Researcher: The target is a DUF448 domain-containing protein from Mollicutes, possibly just one domain of it: MKHTPLRTCLITREKLPKNQLLRIVKTKDQGVIFDSTGKMNGRGAYIKNDIKVIKKAKQKKLLSKHFETDVHASLYETLEAMCHDA

The starting binder is a nanobody, numbered sequentially along its chain: QVQLVESGGGLVQAGGTLKLSCAASGSVSNIVLMAWYRQAPGKQRELVASITINDGINYADSVKGRFTISKDNAENTLYLRMNSLKPEDTAVYYCKALILRGLKPYTYWGQGTQVTVSS

Computed backbone of the complex, before any changes:
């Protein structure tokens, strides 16, 4: 059986394979950042790799609300760059 | 600095097959996304297929079932196998890589390879 573990998208609540999601981690030193390795320490959240979902999260500041801290603009820049206009 | 070099383009009859390659060289640590785009004369550049570091794959609807994206992490090479080619697939095909440097994303493009599909 070929599979990738499922995780819940923070924004849409969909359960999706991890490779269709972007992992974000609140770190002690660098704030809230994109976890490209999937191995960074800390509590993570997953967001669907979809430009509409990312733009909604940015517009409504949902990552800042979830992690209870400010989120640097470079995080949204990175998340948007990972997505595609389809 | 990063360089992307596409190869494998050419002239092919409709219904034919081509395999494109994109070799990435230079400071290529931490590539988080690679993709194929294409641009036909008079049209905007459009996504064809993408693959993430986590092996998440996305295809444009117009190529689903005909094209296959893959990568070789050891060689830092991206591939696109194009089957059942149609004249409307005629375009310059570009390779894109997204690399993270610290917290900042950087996008790199190849110079493109021409694909021409004759009827």
């Amino acid at each position: 059986m070929k599979h990738t573990p499922l995780r819940t998208c923070l924004i849409t609540r969909e359960k999706l394979p991890k490779n269709q999601l972007l992992r974000i981690v609140k770190t002690k030193d660098q704030g809230v950042i994109f976890d490209s390795t999937g191995k960074m320490n800390g509590r993570g959240a997953y967001i669907k790799n979809d430009i509409k979902v990312i733009k909604k999260a940015k517009q409504k500041k949902l990552l800042s609300k979830h992690f209870e801290t400010d989120v640097h603009a470079s995080l949204y820049e990175t998340l948007e760059a990972m997505c595609h206009d389809a | 600095q990063v360089q992307l070099v596409e190869s494998g383009g050419g002239l092919v009859q409709a219904g034919g097959t081509l395999k494109l390659s994109c070799a990435a060289s230079g400071s290529v640590s931490n590539i988080v996304l690679m993709a194929w785009y294409r641009q036909a004369p008079g049209k905007q550049r459009e996504l064809v297929a993408s693959i993430t570091i986590n092996d998440g794959i996305n295809y444009a609807d117009s190529v689903k079932g005909r094209f296959t994206i893959s990568k070789d992490n050891a060689e830092n090479t991206l591939y696109l196998r194009m089957n059942s080619l149609k004249p409307e697939d005629t375009a310059v095909y570009y390779c894109k890589a997204l690399i993270l440097r610290g917290l900042k994303p950087y996008t790199y493009w190849g110079q493109g390879t021409q694909v021409t599909v004759s009827s």

Modeller: All structures and effects on binding here are computed from predicted interfaces, not measured.

Researcher: The first step is Asn58Tyr, in the binder's CDR2. Asn58 only grazes the target's His84. What happens?

Modeller: The mutation is predicted to be neutral and is not kept. The tyrosine rests against His84, but that closer contact apparently adds little.

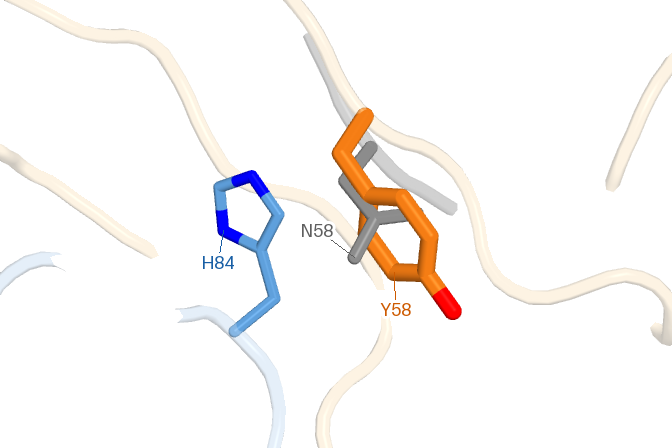
Asn58Tyr beside target His84, with the old side chain gray, the new one orange and target residues blue. Only one of the repeated predictions is pictured each time, with dashes for its possible hydrogen bonds; the text follows the consensus of the predictions, so the two can differ.

Researcher: What about Asp55Val, also in CDR2? The aspartate just brushes target Asn19.

Modeller: No real change is computed, so the starting design stays. Val55 packs against Asn19 and new hydrogen bonds form nearby, but the binder loses packing on target Phe34 and Met82. Gains and losses may cancel.

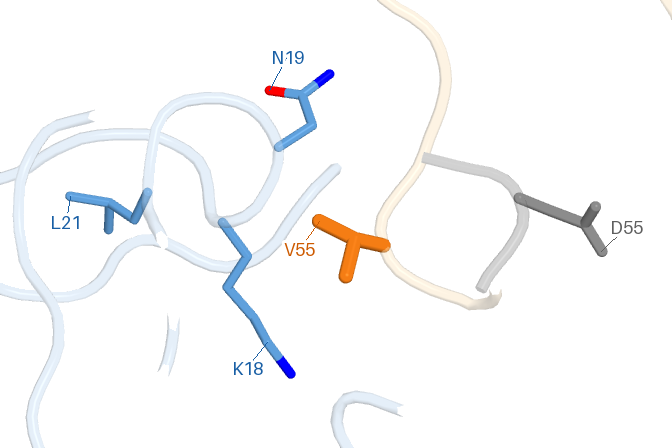
Asp55Val with target Lys18, Asn19 and Leu21, the old binder overlaid on the new pose.

Researcher: In CDR1, Leu33 lies against target Met82 and His84. How does Leu33Lys fare?

Modeller: It is computed to be favorable and becomes the best design so far. Lys33 gives up His84 but still packs on Met82, as its long hydrocarbon stem allows. The binder's Val32 now reaches target Phe34, and its Asn54 hydrogen-bonds to the backbone of target Lys18, so the benefit may come from the loops settling differently.

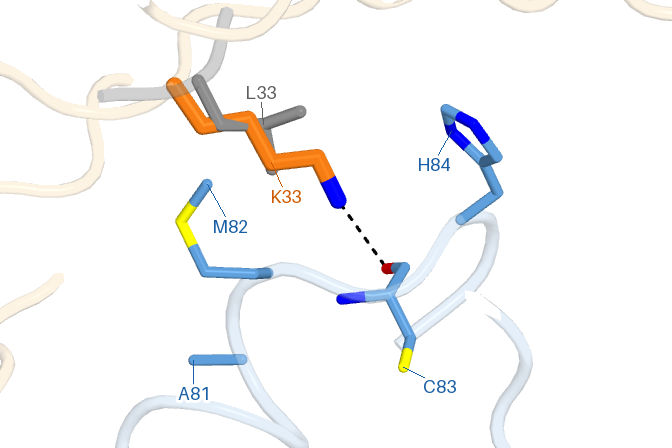
Leu33Lys with target Ala81, Met82, Cys83 and His84.

Researcher: Next is Ile53Pro/Asp55Glu/Leu98Ser. On the target, Ile53 contacts Ser36, Asp55 skims Asn19, and CDR3's Leu98 covers Ala81 and Met82.

Modeller: Together they are predicted to be strongly deleterious, with no reliable placement of the binder. Serine removes hydrophobic bulk and proline could distort CDR2, but the effects cannot be separated.

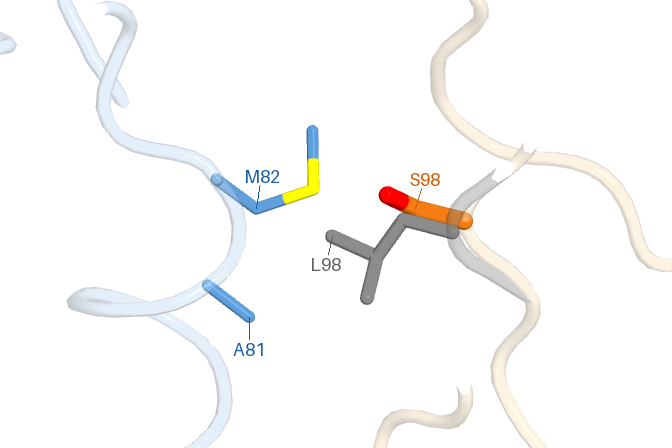
Leu98Ser with target Ala81 and Met82.

Researcher: And Asn54Gly/Gly56Asn/Leu98Phe? Asn54 bonds to the target backbone at Lys18 and Leu21 and touches Asn19. Gly56 is barely within reach of Asn19, and Leu98 sits on Ala81 and Met82.

Modeller: This set is computed to be very unfavorable. Gly54 loses those bonds, Asn56 meets Asn19, and Phe98 extends to target Thr78. The binder's Val32 and Leu100 both leave target Phe34, so the larger ring may disturb neighboring packing, though any of the mutations could contribute.

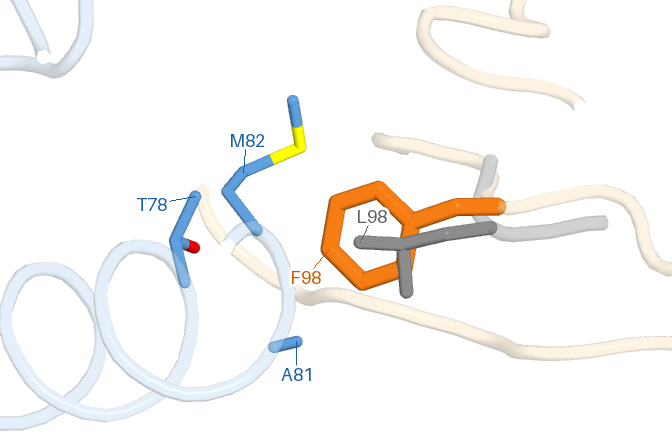
Leu98Phe with target Thr78, Ala81 and Met82.

Researcher: CDR1's Val32 touches target Phe34 and Met82. What does Val32Leu do?

Modeller: The prediction is deleterious. Leucine keeps both partners, but the binder's Leu100 comes off Phe34. Its branching, farther from the backbone than valine's, may fit this spot less well.

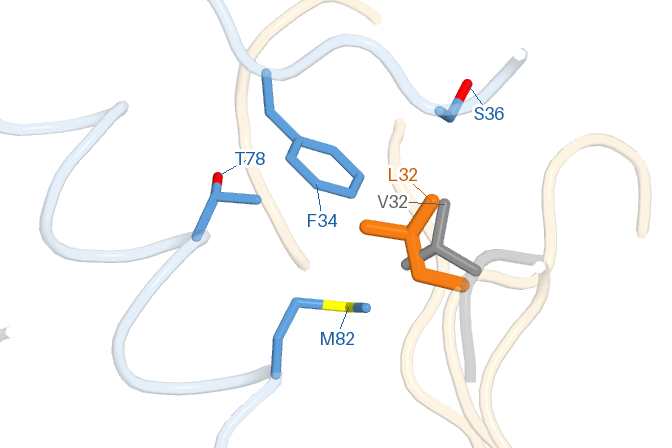
Val32Leu with target Phe34, Ser36, Thr78 and Met82.

Researcher: Then Ile53His, in CDR2, where the isoleucine leans on target Ser36.

Modeller: That is predicted to be beneficial, and it joins Lys33 in the best design so far. His53 contacts target Phe34 as well as Ser36. The binder also gains hydrogen bonds from Asn30 to Ser36 and from Lys33 to the backbone of target Ala81. A flat, polar ring plausibly suits this border between aromatic and polar surface.

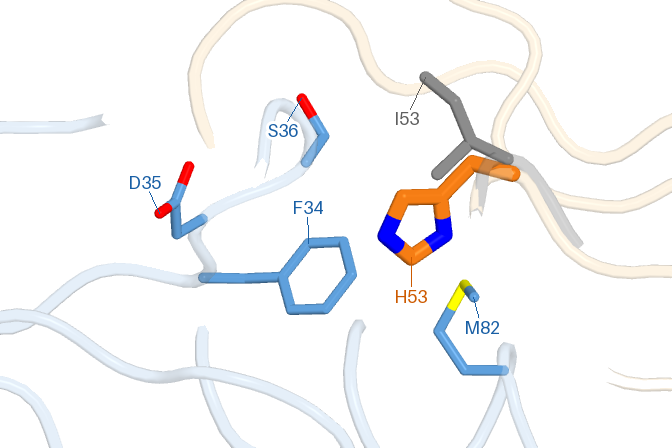
Ile53His with target Phe34, Asp35, Ser36 and Met82.

Researcher: What of Leu98Asp, replacing the leucine over target Ala81 and Met82?

Modeller: The computed effect is strongly unfavorable. Asp98 hardly reaches Ala81 and loses Met82, while the binder's His53 leaves target Phe34. A short, charged side chain is probably a poor cover for this nonpolar stretch of helix.

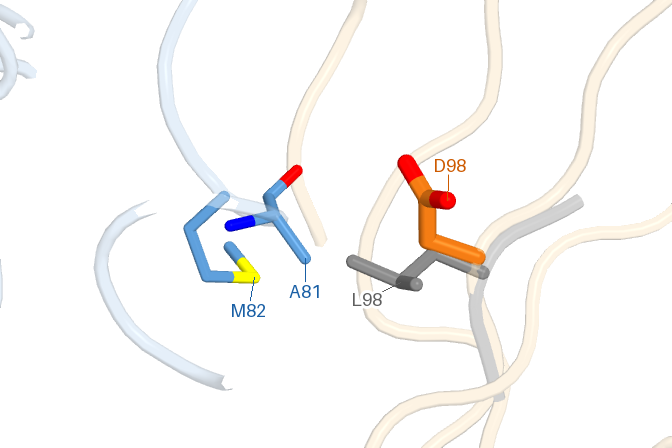
Leu98Asp with target Ala81 and Met82.

Researcher: Now Asn30His/Val32Ile/Gly56Gln. Asn30 hydrogen-bonds to target Ser36, Val32 rests on Met82, and Gly56 grazes Asn19.

Modeller: The combination is predicted to be deleterious. His30 keeps the bond, Ile32 adds target Phe34, and Gln56 bonds to target Asn49 and the Asn19 backbone. However, the binder's Asn54 loses hold of Lys18 and Asn19. Glutamine may displace its neighbor, but this step cannot isolate a cause.

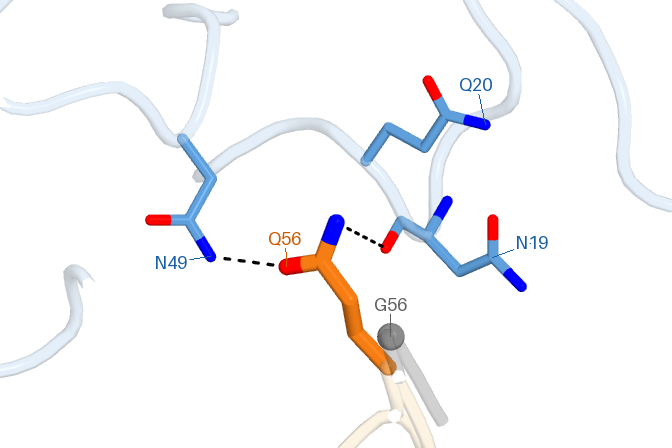
Gly56Gln with target Asn19, Gln20 and Asn49.

Researcher: Would Leu98Met change anything? The leucine's partners are still target Ala81 and Met82.

Modeller: Yes, it is computed to be unfavorable. Methionine retains both, and the binder's Pro105 slips off target Glu77. The contacts explain little, though leucine's compact, branched shape may fit better than a flexible chain.

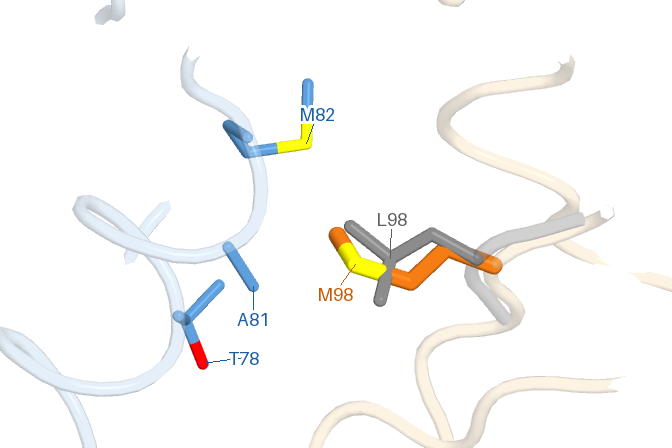
Leu98Met with target Thr78, Ala81 and Met82.

Researcher: Consider Ser50Arg/Thr52Pro/Leu100Met. In CDR2, Ser50 hydrogen-bonds to target His84 and Thr52 contacts Met82. In CDR3, Leu100 spans target Phe34 and Thr78.

Modeller: These are predicted to be highly deleterious, and no trustworthy binding arrangement emerges. Arginine's bulk or proline's backbone constraint could disrupt CDR2, but the individual effects are unknown.

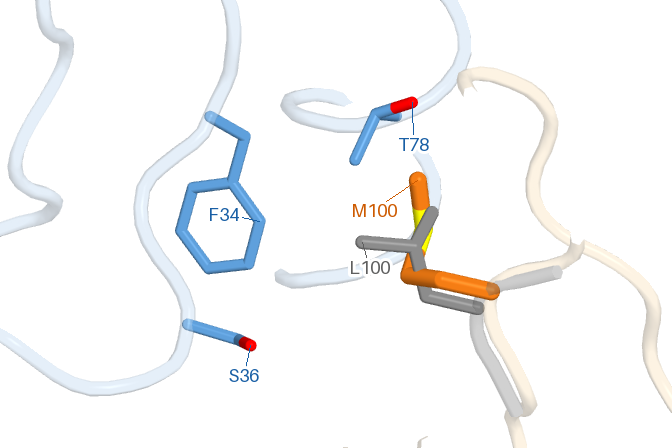
Leu100Met with target Phe34, Ser36 and Thr78.

Researcher: How does Asn58Tyr do in the current design, where Asn58 already packs against target His84?

Modeller: Again it is predicted to be neutral and is left out. Tyrosine contacts the same histidine, which seems to accept either side chain.

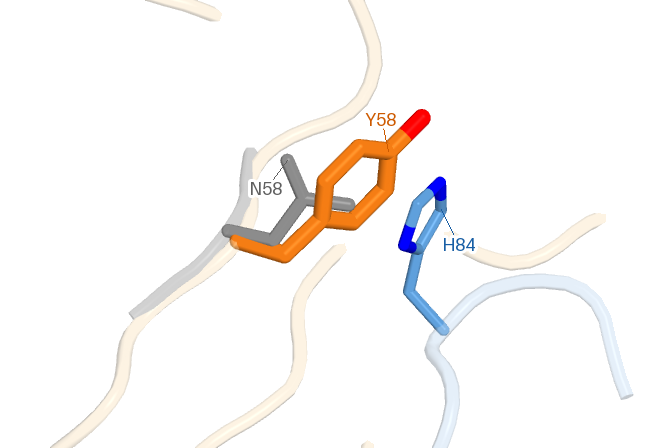
Asn58Tyr with target His84.

Researcher: And Leu100Gly, removing the side chain that meets target Phe34 and Thr78?

Modeller: A large unfavorable effect is computed. Glycine scarcely touches either residue, and a new salt bridge from binder Lys33 to target Asp85 does not compensate. Lost hydrophobic cover and a looser CDR3 are likely reasons.

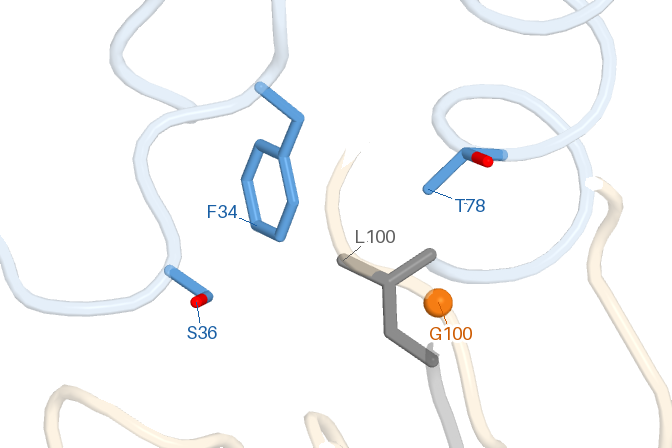
Leu100Gly with target Phe34, Ser36 and Thr78.

Researcher: What if that leucine on target Phe34 and Thr78 changes by Leu100Arg?

Modeller: This too is predicted to be strongly deleterious. Arginine reaches both residues, but the bond from binder Asn30 to target Ser36 disappears, as it does with glycine. Filling the space seems insufficient: the site probably prefers an uncharged side chain of leucine's size.

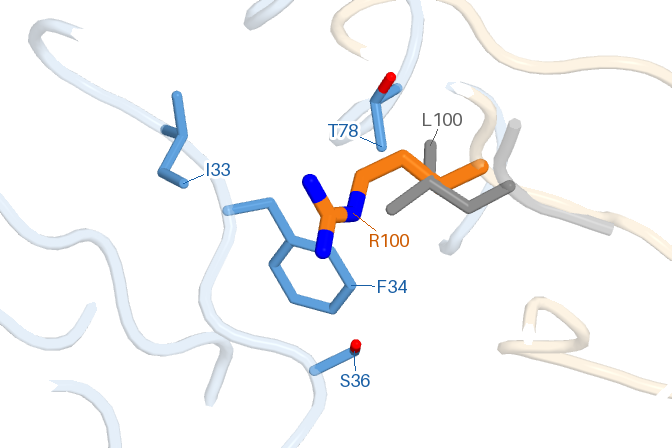
Leu100Arg with target Ile33, Phe34, Ser36 and Thr78.

Researcher: Next comes Val32Ile/Asn58Tyr/Pro105Ser. Val32 touches target Met82, Asn58 touches His84, and CDR3's Pro105 lies on Glu77 and Thr78.

Modeller: The set is computed to be favorable, and all three enter the best design so far. Ile32 adds target Phe34, Tyr58 stays on His84, and Ser105 hydrogen-bonds to Thr78. CDR3 shifts, with Leu100 leaving Thr78 and the Leu103 backbone bonding to target Ser74 instead of Thr78. Since Tyr58 alone is predicted to be neutral, Ile32 or Ser105 may matter more, but neither is isolated.

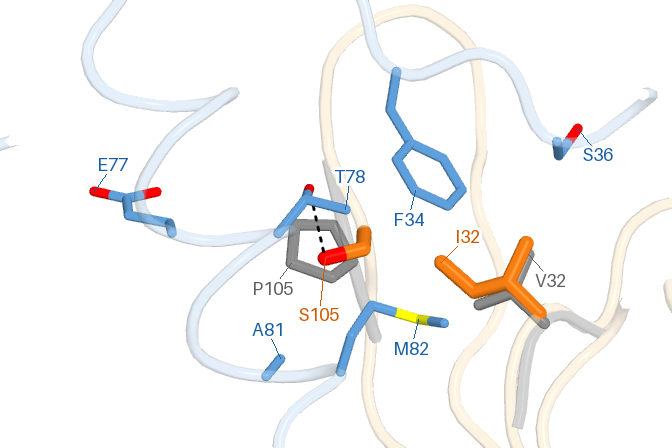
Val32Ile/Pro105Ser with target Phe34, Ser36, Glu77, Thr78, Ala81 and Met82.

Researcher: What about Gly56Phe/Tyr58Arg/Leu98Pro? Gly56 skims target Asn19, Tyr58 rests on His84, and Leu98 covers Ala81 and Met82.

Modeller: The prediction is severely deleterious. Phe56 packs on target Asn19, Gln20 and Asn49, and Arg58 bonds to His84 and the Asn49 backbone. Yet Pro98 loses Met82, and the binder's Asn54 and Ser105 lose their hydrogen bonds. Proline could be reshaping CDR3, although its share is uncertain.

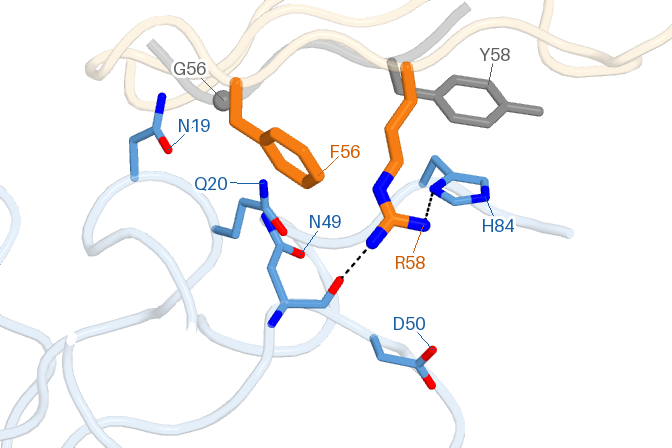
Gly56Phe/Tyr58Arg with target Asn19, Gln20, Asn49, Asp50 and His84.

Researcher: And Thr52Tyr/His53Met/Lys104Tyr? Thr52 contacts target Met82, His53 meets Phe34 and Ser36, and CDR3's Lys104 brushes Ser74 and Thr78.

Modeller: That is computed to be very unfavorable. Tyr52 bonds to the Met82 backbone and Tyr104 packs on target His72 and Ser74. Met53 trades Phe34 for target Thr37, and binder Leu103 leaves target Ile33. Weaker cover of that hydrophobic strand may outweigh the gains, with no single mutation clearly responsible.

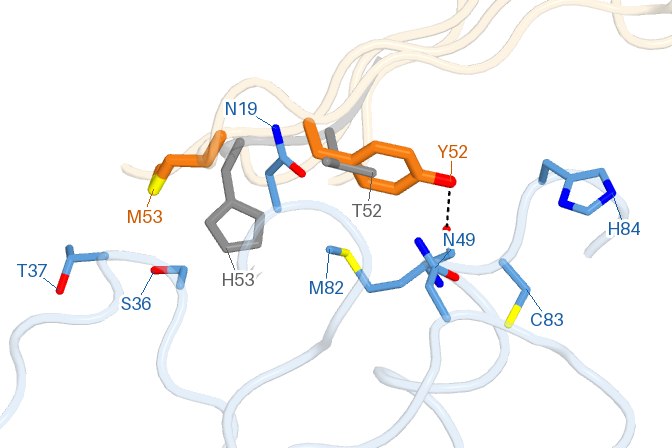
Thr52Tyr/His53Met with target Asn19, Ser36, Thr37, Asn49, Met82, Cys83 and His84.

Researcher: Asn54 bonds to the target backbone at Lys18 and Leu21 and packs against Asn19. What follows from Asn54Val?

Modeller: It is predicted to be neutral, so Asn54 stays. Valine keeps only the packing, while binder His53 gains a bond to the backbone of target Asp35. The asparagine's bonds appear replaceable, which cautions against blaming earlier setbacks on their loss alone.

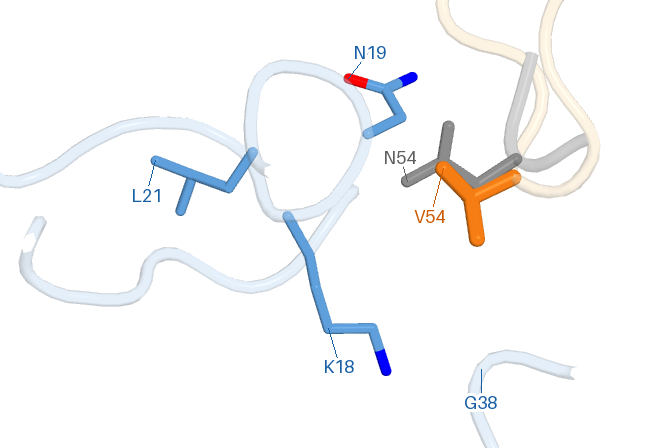
Asn54Val with target Lys18, Asn19, Leu21 and Gly38.

Researcher: What does Ile32Asn do? The isoleucine sits against target Phe34 and Met82.

Modeller: It is computed to be strongly unfavorable. Asn32 keeps Met82 but loses Phe34, as does the binder's His53. An amide probably suits these nonpolar side chains poorly.

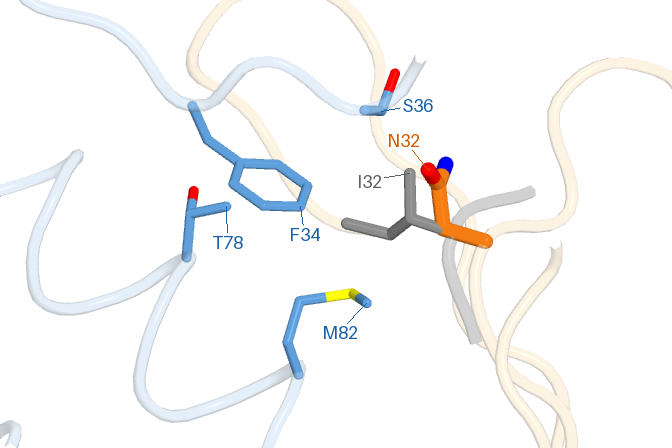
Ile32Asn with target Phe34, Ser36, Thr78 and Met82.

Researcher: Which design comes out best overall?

Modeller: The one carrying Val32Ile/Leu33Lys/Ile53His/Asn58Tyr/Pro105Ser. It has a confidently modelled interface and is predicted to bind far better than the start: QVQLVESGGGLVQAGGTLKLSCAASGSVSNIIKMAWYRQAPGKQRELVASITHNDGIYYADSVKGRFTISKDNAENTLYLRMNSLKPEDTAVYYCKALILRGLKSYTYWGQGTQVTVSS

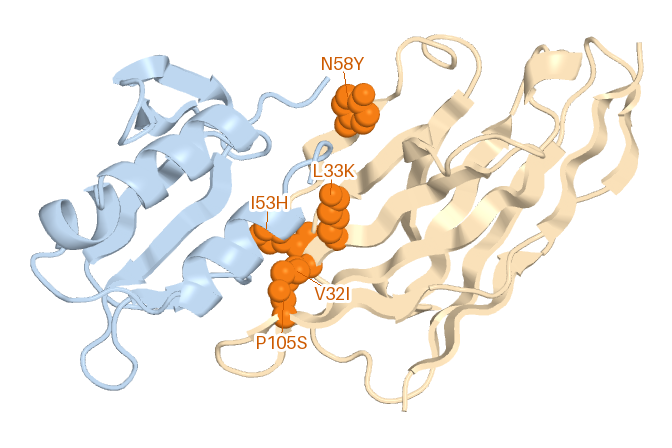
The whole final complex, with the target pale blue, the binder pale orange and side chains that differ from the start as orange spheres.

Researcher: So what does this target want from a binder?

Modeller: The predictions favor well-fitted hydrophobic cover over target Phe34, Ala81 and Met82. On the binder, that means valine or isoleucine at 32 and leucine at 98. Leucine is also favored at 100, although its direct packing fades in the final model, and Leu103 covers target Ile33.

Around that patch, they favor side chains that combine packing with polarity. Binder Lys33 lies on Met82 and, in the final model, bonds to the target backbone from Ala81 to Cys83, while His53 spans Phe34 and Ser36. Binder Asn30 and Ser105 bond to target Ser36 and Thr78, though their separate value is untested. Binder positions 54, 55 and 58 appear more tolerant.

The predictions argue against asparagine at 32, aspartate at 98, and glycine or arginine at 100. Even leucine at 32 or methionine at 98 is computed to be unfavorable, so shape seems to matter alongside hydrophobicity. Extra contacts at the rim are unlikely to pay for disturbing the central packing.